# Redesigning a minibinder against an HD domain-containing protein

The target is an HD domain-containing protein from Bacteroidota.

Target sequence: MKGYNKLRNQALYRLKEELTDDHHYHGLAHTIDVLKVCNAYIKRENIGTLNAKLLRIAALYHDVGFISVYERHEDESARIAKKDMENLGMDKHSVKVVLNLIMATKTPQAPQTILEKIICDADLDYLGREDYYEISNKLYQELKAFKLVSNKEEWIQQQISFLKAHTYHTQFARKNRQPEKERRIKELCSQPN

Starting binder: MTEDERYLRKLRRDARMLLEVFKDSPEGAEVRRELRRLARAGLSSREAYERFQRFFRDLLLNN

Predicted complex (target, then binder):
Amino acid sequence: MKGYNKLRNQALYRLKEELTDDHHYHGLAHTIDVLKVCNAYIKRENIGTLNAKLLRIAALYHDVGFISVYERHEDESARIAKKDMENLGMDKHSVKVVLNLIMATKTPQAPQTILEKIICDADLDYLGREDYYEISNKLYQELKAFKLVSNKEEWIQQQISFLKAHTYHTQFARKNRQPEKERRIKELCSQPN
Amino acid sequence: MTEDERYLRKLRRDARMLLEVFKDSPEGAEVRRELRRLARAGLSSREAYERFQRFFRDLLLNN
């Protein structure tokens, strides 16, 4: 795909240089983690070359909107991706697919296509992984900085609520991530207040 | 955690991210070469981190 390397570098540059110190979770490391997980799905699901690059572009751009806004960052991410892709002469179909993938990450997630299911599960892969608490703590620090959670007790309840409402969409994640996610719910529900 | 440990942790994190993004490419070789140079340079952890940050920024701007 023409322009992929340039889009990749543009997205990573924005995340590296234009986010504040308060973005403890929604930053470069999260985006690269999502990209890595998308790459594993691309191989596992035998995703074709064009669709693989569209998925990678969407993963790279899905959170860039945090440079401008916190609420409704997906809309801003889509706007930035559209502008960067059009500036590089990418066709309208490719742009539309990427925008749909970015918007699919918005909670509550309701992905329709295999690519949308993949990016949704990649975005929340950590919910069913061993590093859940490390990553979750970064999100806690970020939410505190933006005044969206006040204390640890509230955060425990927000985690439980989010984990219970969340559904993995791919067969791989339901088999290989859901059991660890269930363990996290049990651990959090048994914590004293 | 000491200031030195904090900078070294950040450098390792960022290095791993770049290697993931650029694995099997000429840019990945550039990243590995820069890391070897930093390891041999005798810099403080802060100086090494700051030099790596400039390298990282330049890599993204020049591609």

Every structure and every effect on binding here is a computer prediction, not a measurement.

## Step 1: F22->V/L60->V/L61->F/N63->Y

Problem: Would ordering these binder swaps give me a better design?

Solution: No, a far worse one is predicted. Binder F22 rests against target R8, which the smaller valine hardly reaches. V60 still meets target N9, L12 and Y13, F61 stays on Y13, and position 63 remains marginal. Shrinking two hydrophobic side chains may be the cost.

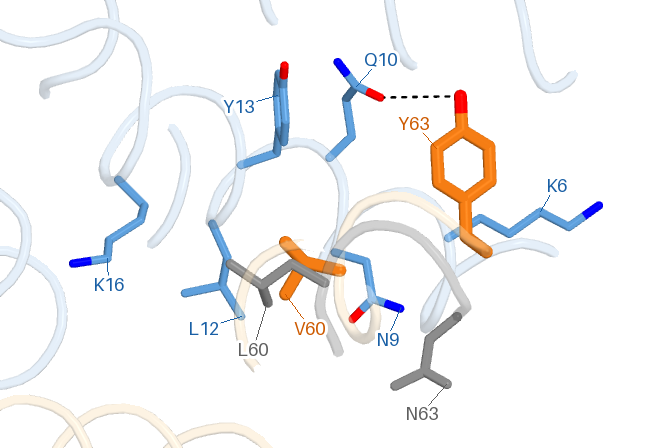
L60->V/N63->Y near target K6, N9, L12 and Y13, with old side chains gray, new ones orange and target residues blue. Only one of the repeated predictions is pictured each time, with dashes for its possible hydrogen bonds; only those that persist from model to model count as bonds in the text.

## Step 2: M17->L/F22->Y

Problem: What is the verdict on this pair?

Solution: Beneficial, in the prediction. Binder L17 covers the same patch as methionine: target L28, A29 and I32. Y22 keeps a ring against target R8 and adds a hydrogen bond to N9. That bond plausibly helps, though neither swap is tested alone. This variant becomes the current lead.

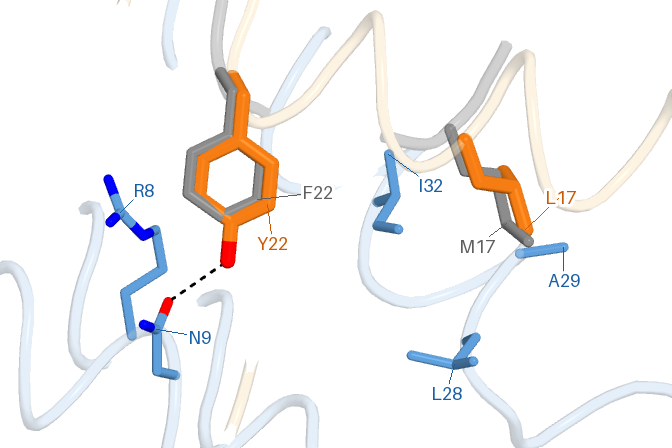
M17->L/F22->Y with target R8, N9, L28, A29 and I32.

## Step 3: V21->Y/Y22->S/Q53->Y/R57->E

Problem: Does this variant hold the target more tightly?

Solution: Seemingly not; its predicted grip loosens sharply, and no reliable placement emerges. Serine gives up the ring against target R8, tyrosine may crowd V21's place by target L12 and I32, and E57 would bring a like charge toward target E17.

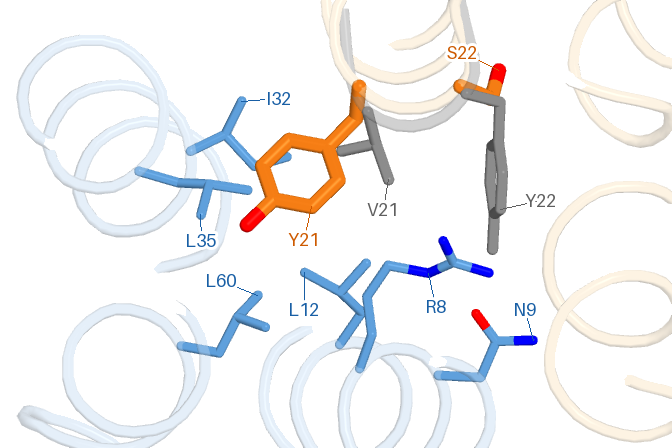
V21->Y/Y22->S laid onto the earlier pose, near target R8, N9, L12 and I32.

## Step 4: V21->I/Q53->E/F56->I/L60->R

Problem: Tighter, looser or the same binding?

Solution: Looser, as modelled, and the binder shifts. E53 turns a hydrogen bond with target K16 into a salt bridge, but sits near the negative target E17. I56 leaves target K16 and L28 for L12, while R60 loses leucine's contacts with target L12 and K16. The new salt bridge apparently cannot offset the rest.

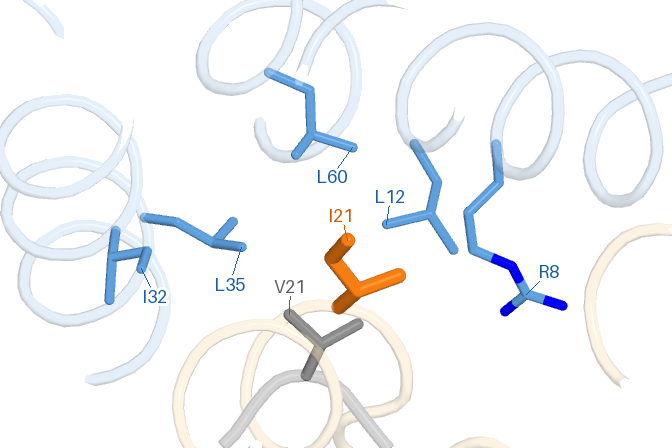
V21->I among target R8, L12, I32 and the target's own L60.

## Step 5: Q53->D/F56->Q/R57->Y/N63->Q

Problem: Would you keep this variant or drop it?

Solution: Drop it; predicted binding suffers badly. Its position is too uncertain to read new contacts. Binder F56 lies against target K16 and L28 in the current lead, and polar glutamine may be a poor substitute.

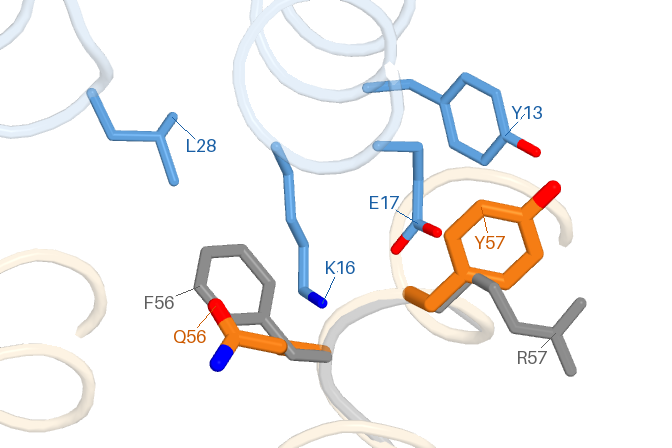
F56->Q/R57->Y laid onto the earlier pose, beside target Y13, K16, E17 and L28.

## Step 6: L8->A/Y22->F/S25->E/F56->M

Problem: Is this set positive, negative or null for affinity?

Solution: Most likely null, by prediction. Binder F22 loses the hydrogen bond to target N9, and M56 keeps target K16 but releases L28. E25 grazes target N5 and R8, Q53 gains a backbone hydrogen bond with target K16, and position 8 has no lasting contact. Gains and losses may cancel, and the current lead stays.

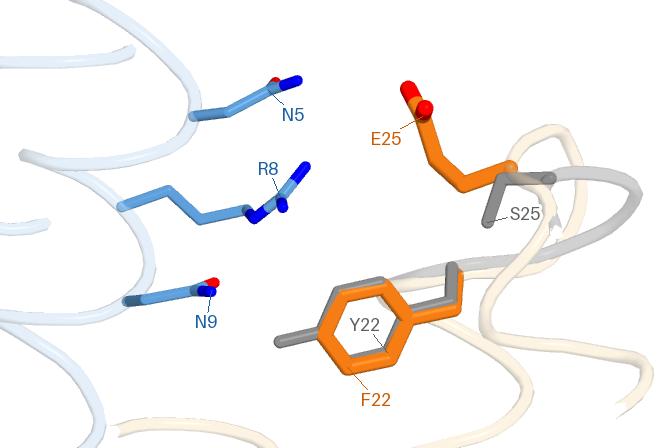
Y22->F/S25->E near target N5, R8 and N9.

## Step 7: L17->F/Y22->W/E27->Y/F56->A

Problem: Would ordering this variant get me a better binder?

Solution: No, expect a far worse one, with no dependable bound arrangement. Bulkier side chains at binder positions 17 and 22 may not fit, and alanine is probably too short to replace F56 against target K16 and L28.

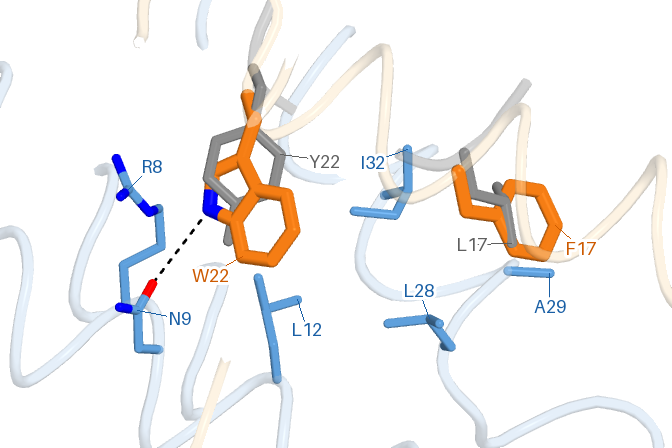
L17->F/Y22->W with target R8, N9, L28, A29 and I32.

## Step 8: L17->I/E27->Q/F56->Y/R57->S

Problem: What is the verdict on these swaps?

Solution: Strongly detrimental, as computed. The binder cannot be placed with confidence, so contacts offer no explanation. Isoleucine branches nearer the backbone than leucine and may fit differently, while serine lacks R57's reach toward target Y13 and E17.

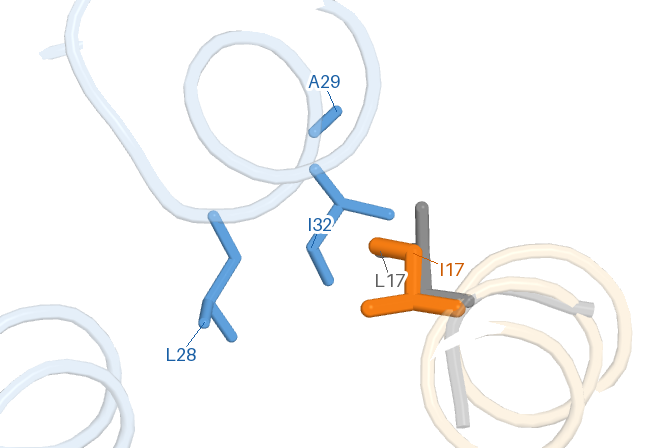
L17->I laid onto the earlier pose, facing target L28, A29 and I32.

## Step 9: R9->A/L59->F

Problem: Does this pair tighten the binder's hold?

Solution: Seemingly not; the modelled grip stays similar. Binder position 9 has no stable target contact, and either residue at 59 only brushes target N9. Hydrogen bonds appear elsewhere without evident benefit, and the pair is set aside.

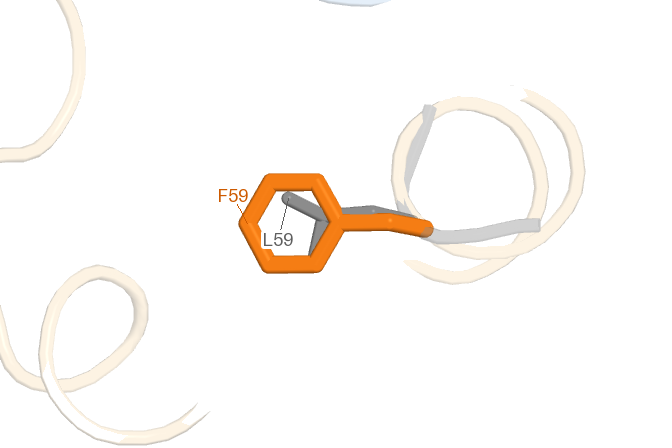
L59->F, with no target residue close enough to draw.

## Step 10: V21->Y/Q53->Y

Problem: Is binding tighter, looser or unchanged?

Solution: Much looser, in the prediction, and the binder docks differently. V21 nestles against target R8, L12 and I32, whereas Y21 meets I32 and K36 and hydrogen-bonds to D33. Binder Y53 touches target K16 without glutamine's hydrogen bond. The original site at 21 may be too small for a ring.

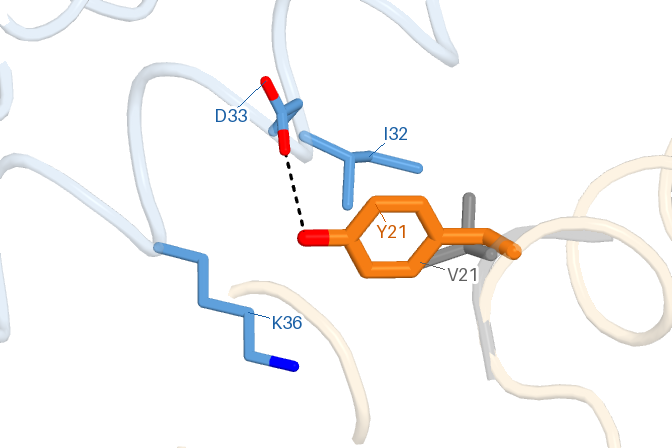
V21->Y by target I32, D33 and K36, with the old binder laid onto the new pose.

## Step 11: S25->E/V31->I/F56->M/L59->F

Problem: Keep this combination or drop it?

Solution: Keep it; predicted binding improves. In the binder's loop, E25 forms a salt bridge with target R8. M56 retains target K16 but not L28, and I31 and F59 make no lasting contact. Step 6 also had E25 and M56, but lacked Y22 and this bridge, so their value may depend on context. All four swaps join the current lead.

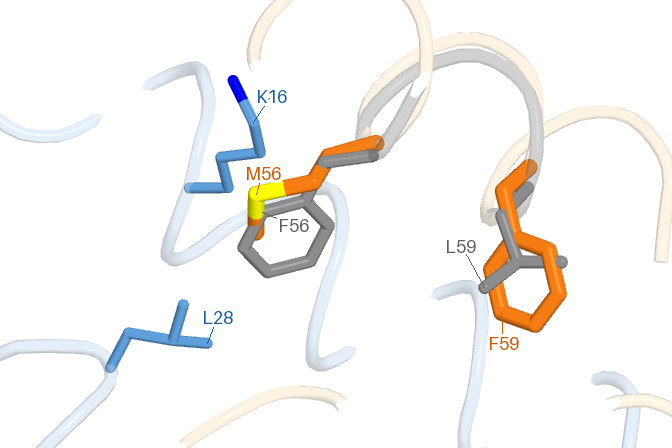
F56->M/L59->F with target K16 and L28.

## Step 12: E20->Y/Y22->D/M56->W/R57->K

Problem: Positive, negative or null for affinity?

Solution: Most likely strongly negative, as modelled. Binder D22 forms a salt bridge with target R8, but E25 loses its own, and Y22's contacts with target N9 and L12 vanish. Y20 trades target I32 for a hydrogen bond to N39, while W56 and K57 add target L28 and Y13, respectively. These gains apparently fall short.

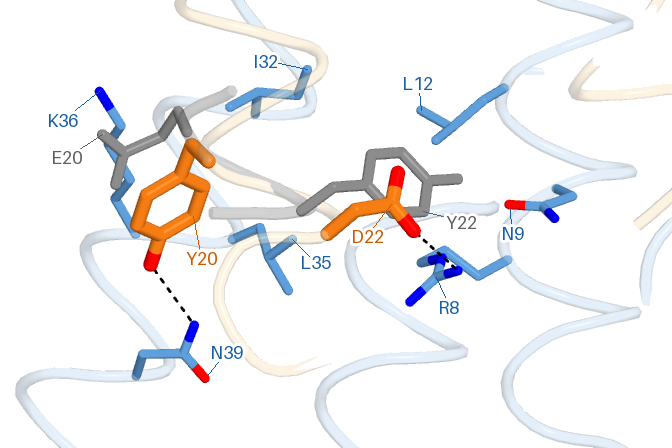
E20->Y/Y22->D near target R8, N9, L12, K36 and N39.

## Step 13: Y22->F/R40->A/S45->P/F59->L

Problem: Would this order give me a better binder than I have now?

Solution: No, a worse one is expected. Without the hydroxyl, binder F22 cannot hydrogen-bond to target N9, and V21 also slips off target L12. The other swaps make little or no contact, though proline could disturb the binder's third helix.

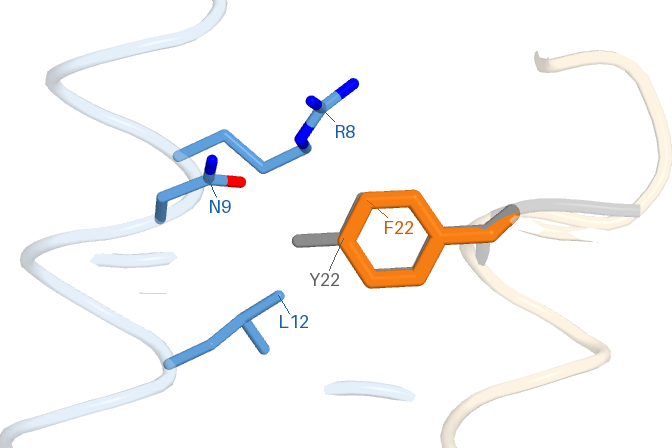
Y22->F beside target R8, N9 and L12.

## Step 14: D4->A/D14->L/L18->F/Q53->S

Problem: What is the verdict on this set?

Solution: Beneficial, as computed. Two positions on the binder's first helix join the interface: L14 leans on target K16, and F18 spans target L12, K16 and L28. Lysine's long carbon chain can pack like a hydrophobic group, so extra burial is a plausible cause. S53 preserves the hydrogen bonds to target K16, and A4 has no regular partner. All four enter the current lead.

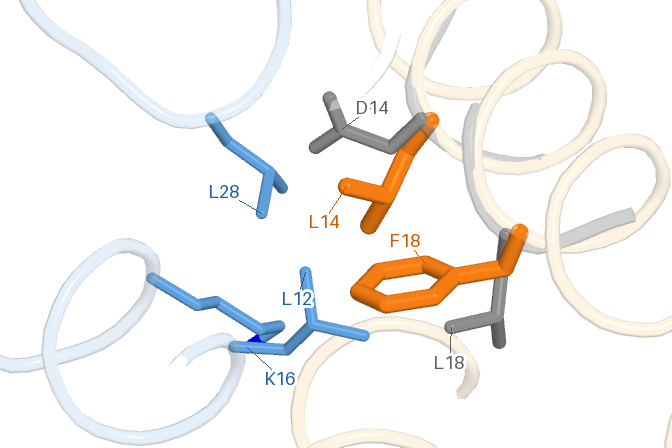
D14->L/L18->F with target L12, K16 and L28.

## Step 15: V21->R/E25->I/R57->N/L60->P

Problem: Does this variant grip the target more firmly?

Solution: Seemingly not; its computed hold weakens greatly, leaving no trustworthy pose. Binder R21 brings a charge toward hydrophobic target L12 and I32, I25 cannot form a salt bridge with target R8, and P60 probably distorts its helix.

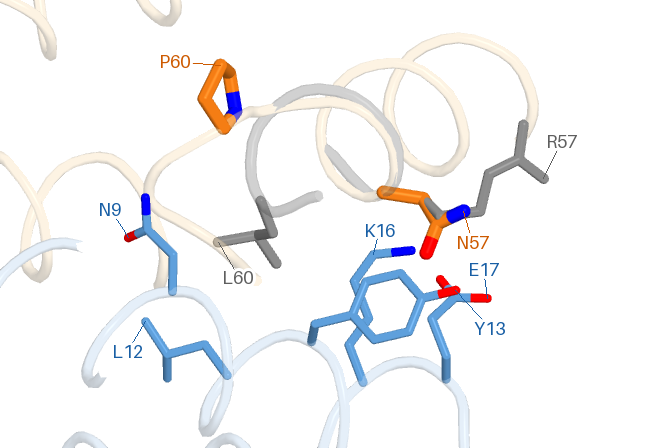
R57->N/L60->P laid onto the earlier pose, near target N9, L12, Y13 and E17.

## Step 16: L17->W/F18->M/V21->Q/N63->D

Problem: Tighter, looser or the same with these swaps?

Solution: Far looser, by prediction, with no convincing docking. Three binder residues covering target L12, L28 and I32 change at once. Tryptophan may be too large, methionine lacks the ring, and glutamine is polar.

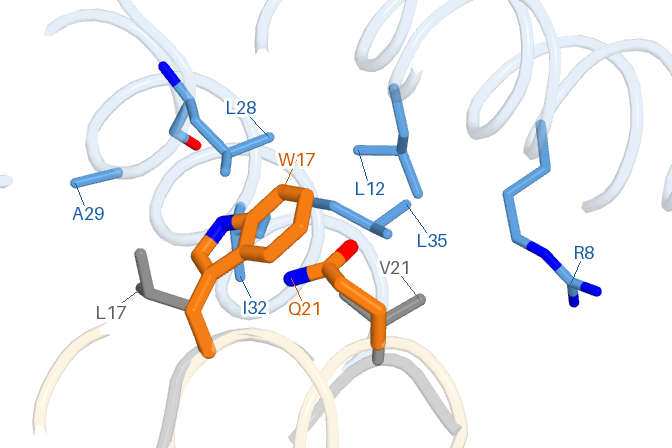
L17->W/V21->Q laid onto the earlier pose, facing target L12, L28, A29 and I32.

## Step 17: L14->V/L17->S

Problem: Would you keep this pair or drop it?

Solution: Drop it; modelled binding suffers. The shorter V14 loses target K16, and S17 only skims target A29 and I32, leaving L28 behind. Lost hydrophobic packing is the likely cause.

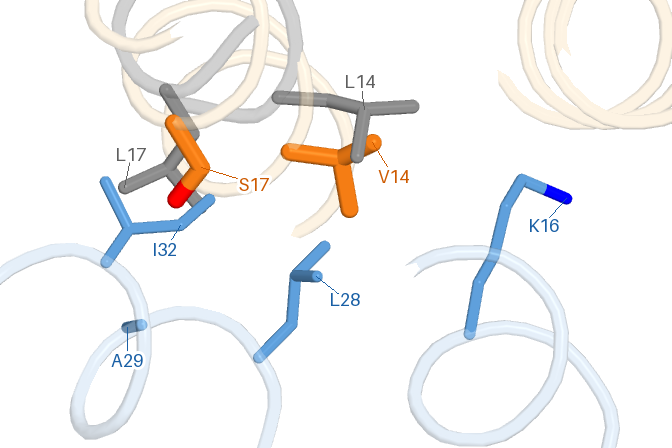
L14->V/L17->S with target K16, L28, A29 and I32.

## The resulting design

The best design carries the swaps from steps 2, 11 and 14. It is predicted to bind far better than the start, with a confidently modelled interface.

Final binder: MTEAERYLRKLRRLARLFLEVYKDEPEGAEIRRELRRLARAGLSSREAYERFSRFMRDFLLNN

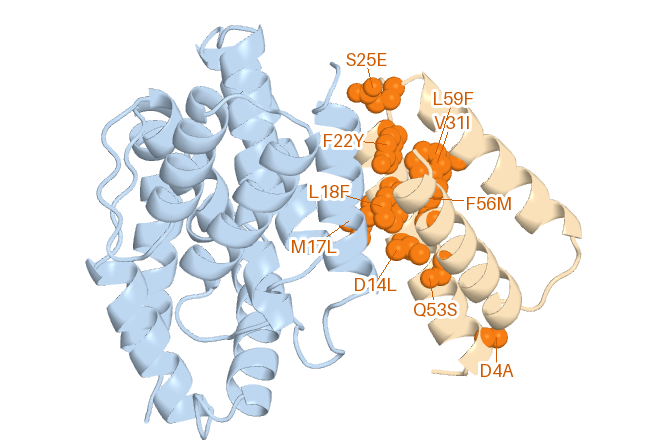
The final complex, with the target pale blue, the binder pale orange and side chains that differ from the start as orange spheres.

## What this target wants from a binder

The predictions favor hydrophobic cover over target L12, L28, A29, I32 and the stem of K16. The binder's first helix supplies it with leucines at 14 and 17, phenylalanine at 18 and a compact valine at 21. Beside that patch, binder Y22 offers a ring to target R8 and a hydrogen bond to N9, while acidic E25 and E27 pair with R8's charge.

On the binder's third helix, they favor a neutral hydrogen-bonding residue at 53 and methionine or phenylalanine at 56, both facing target K16. Binder R57, L60 and L61 gather around target Y13.

Because swaps come in groups, the warnings are inferences. The predictions argue against bulky or polar residues at 21, moving away from leucine at 17 or 60, losing the ring at 22, and placing acids near target E17.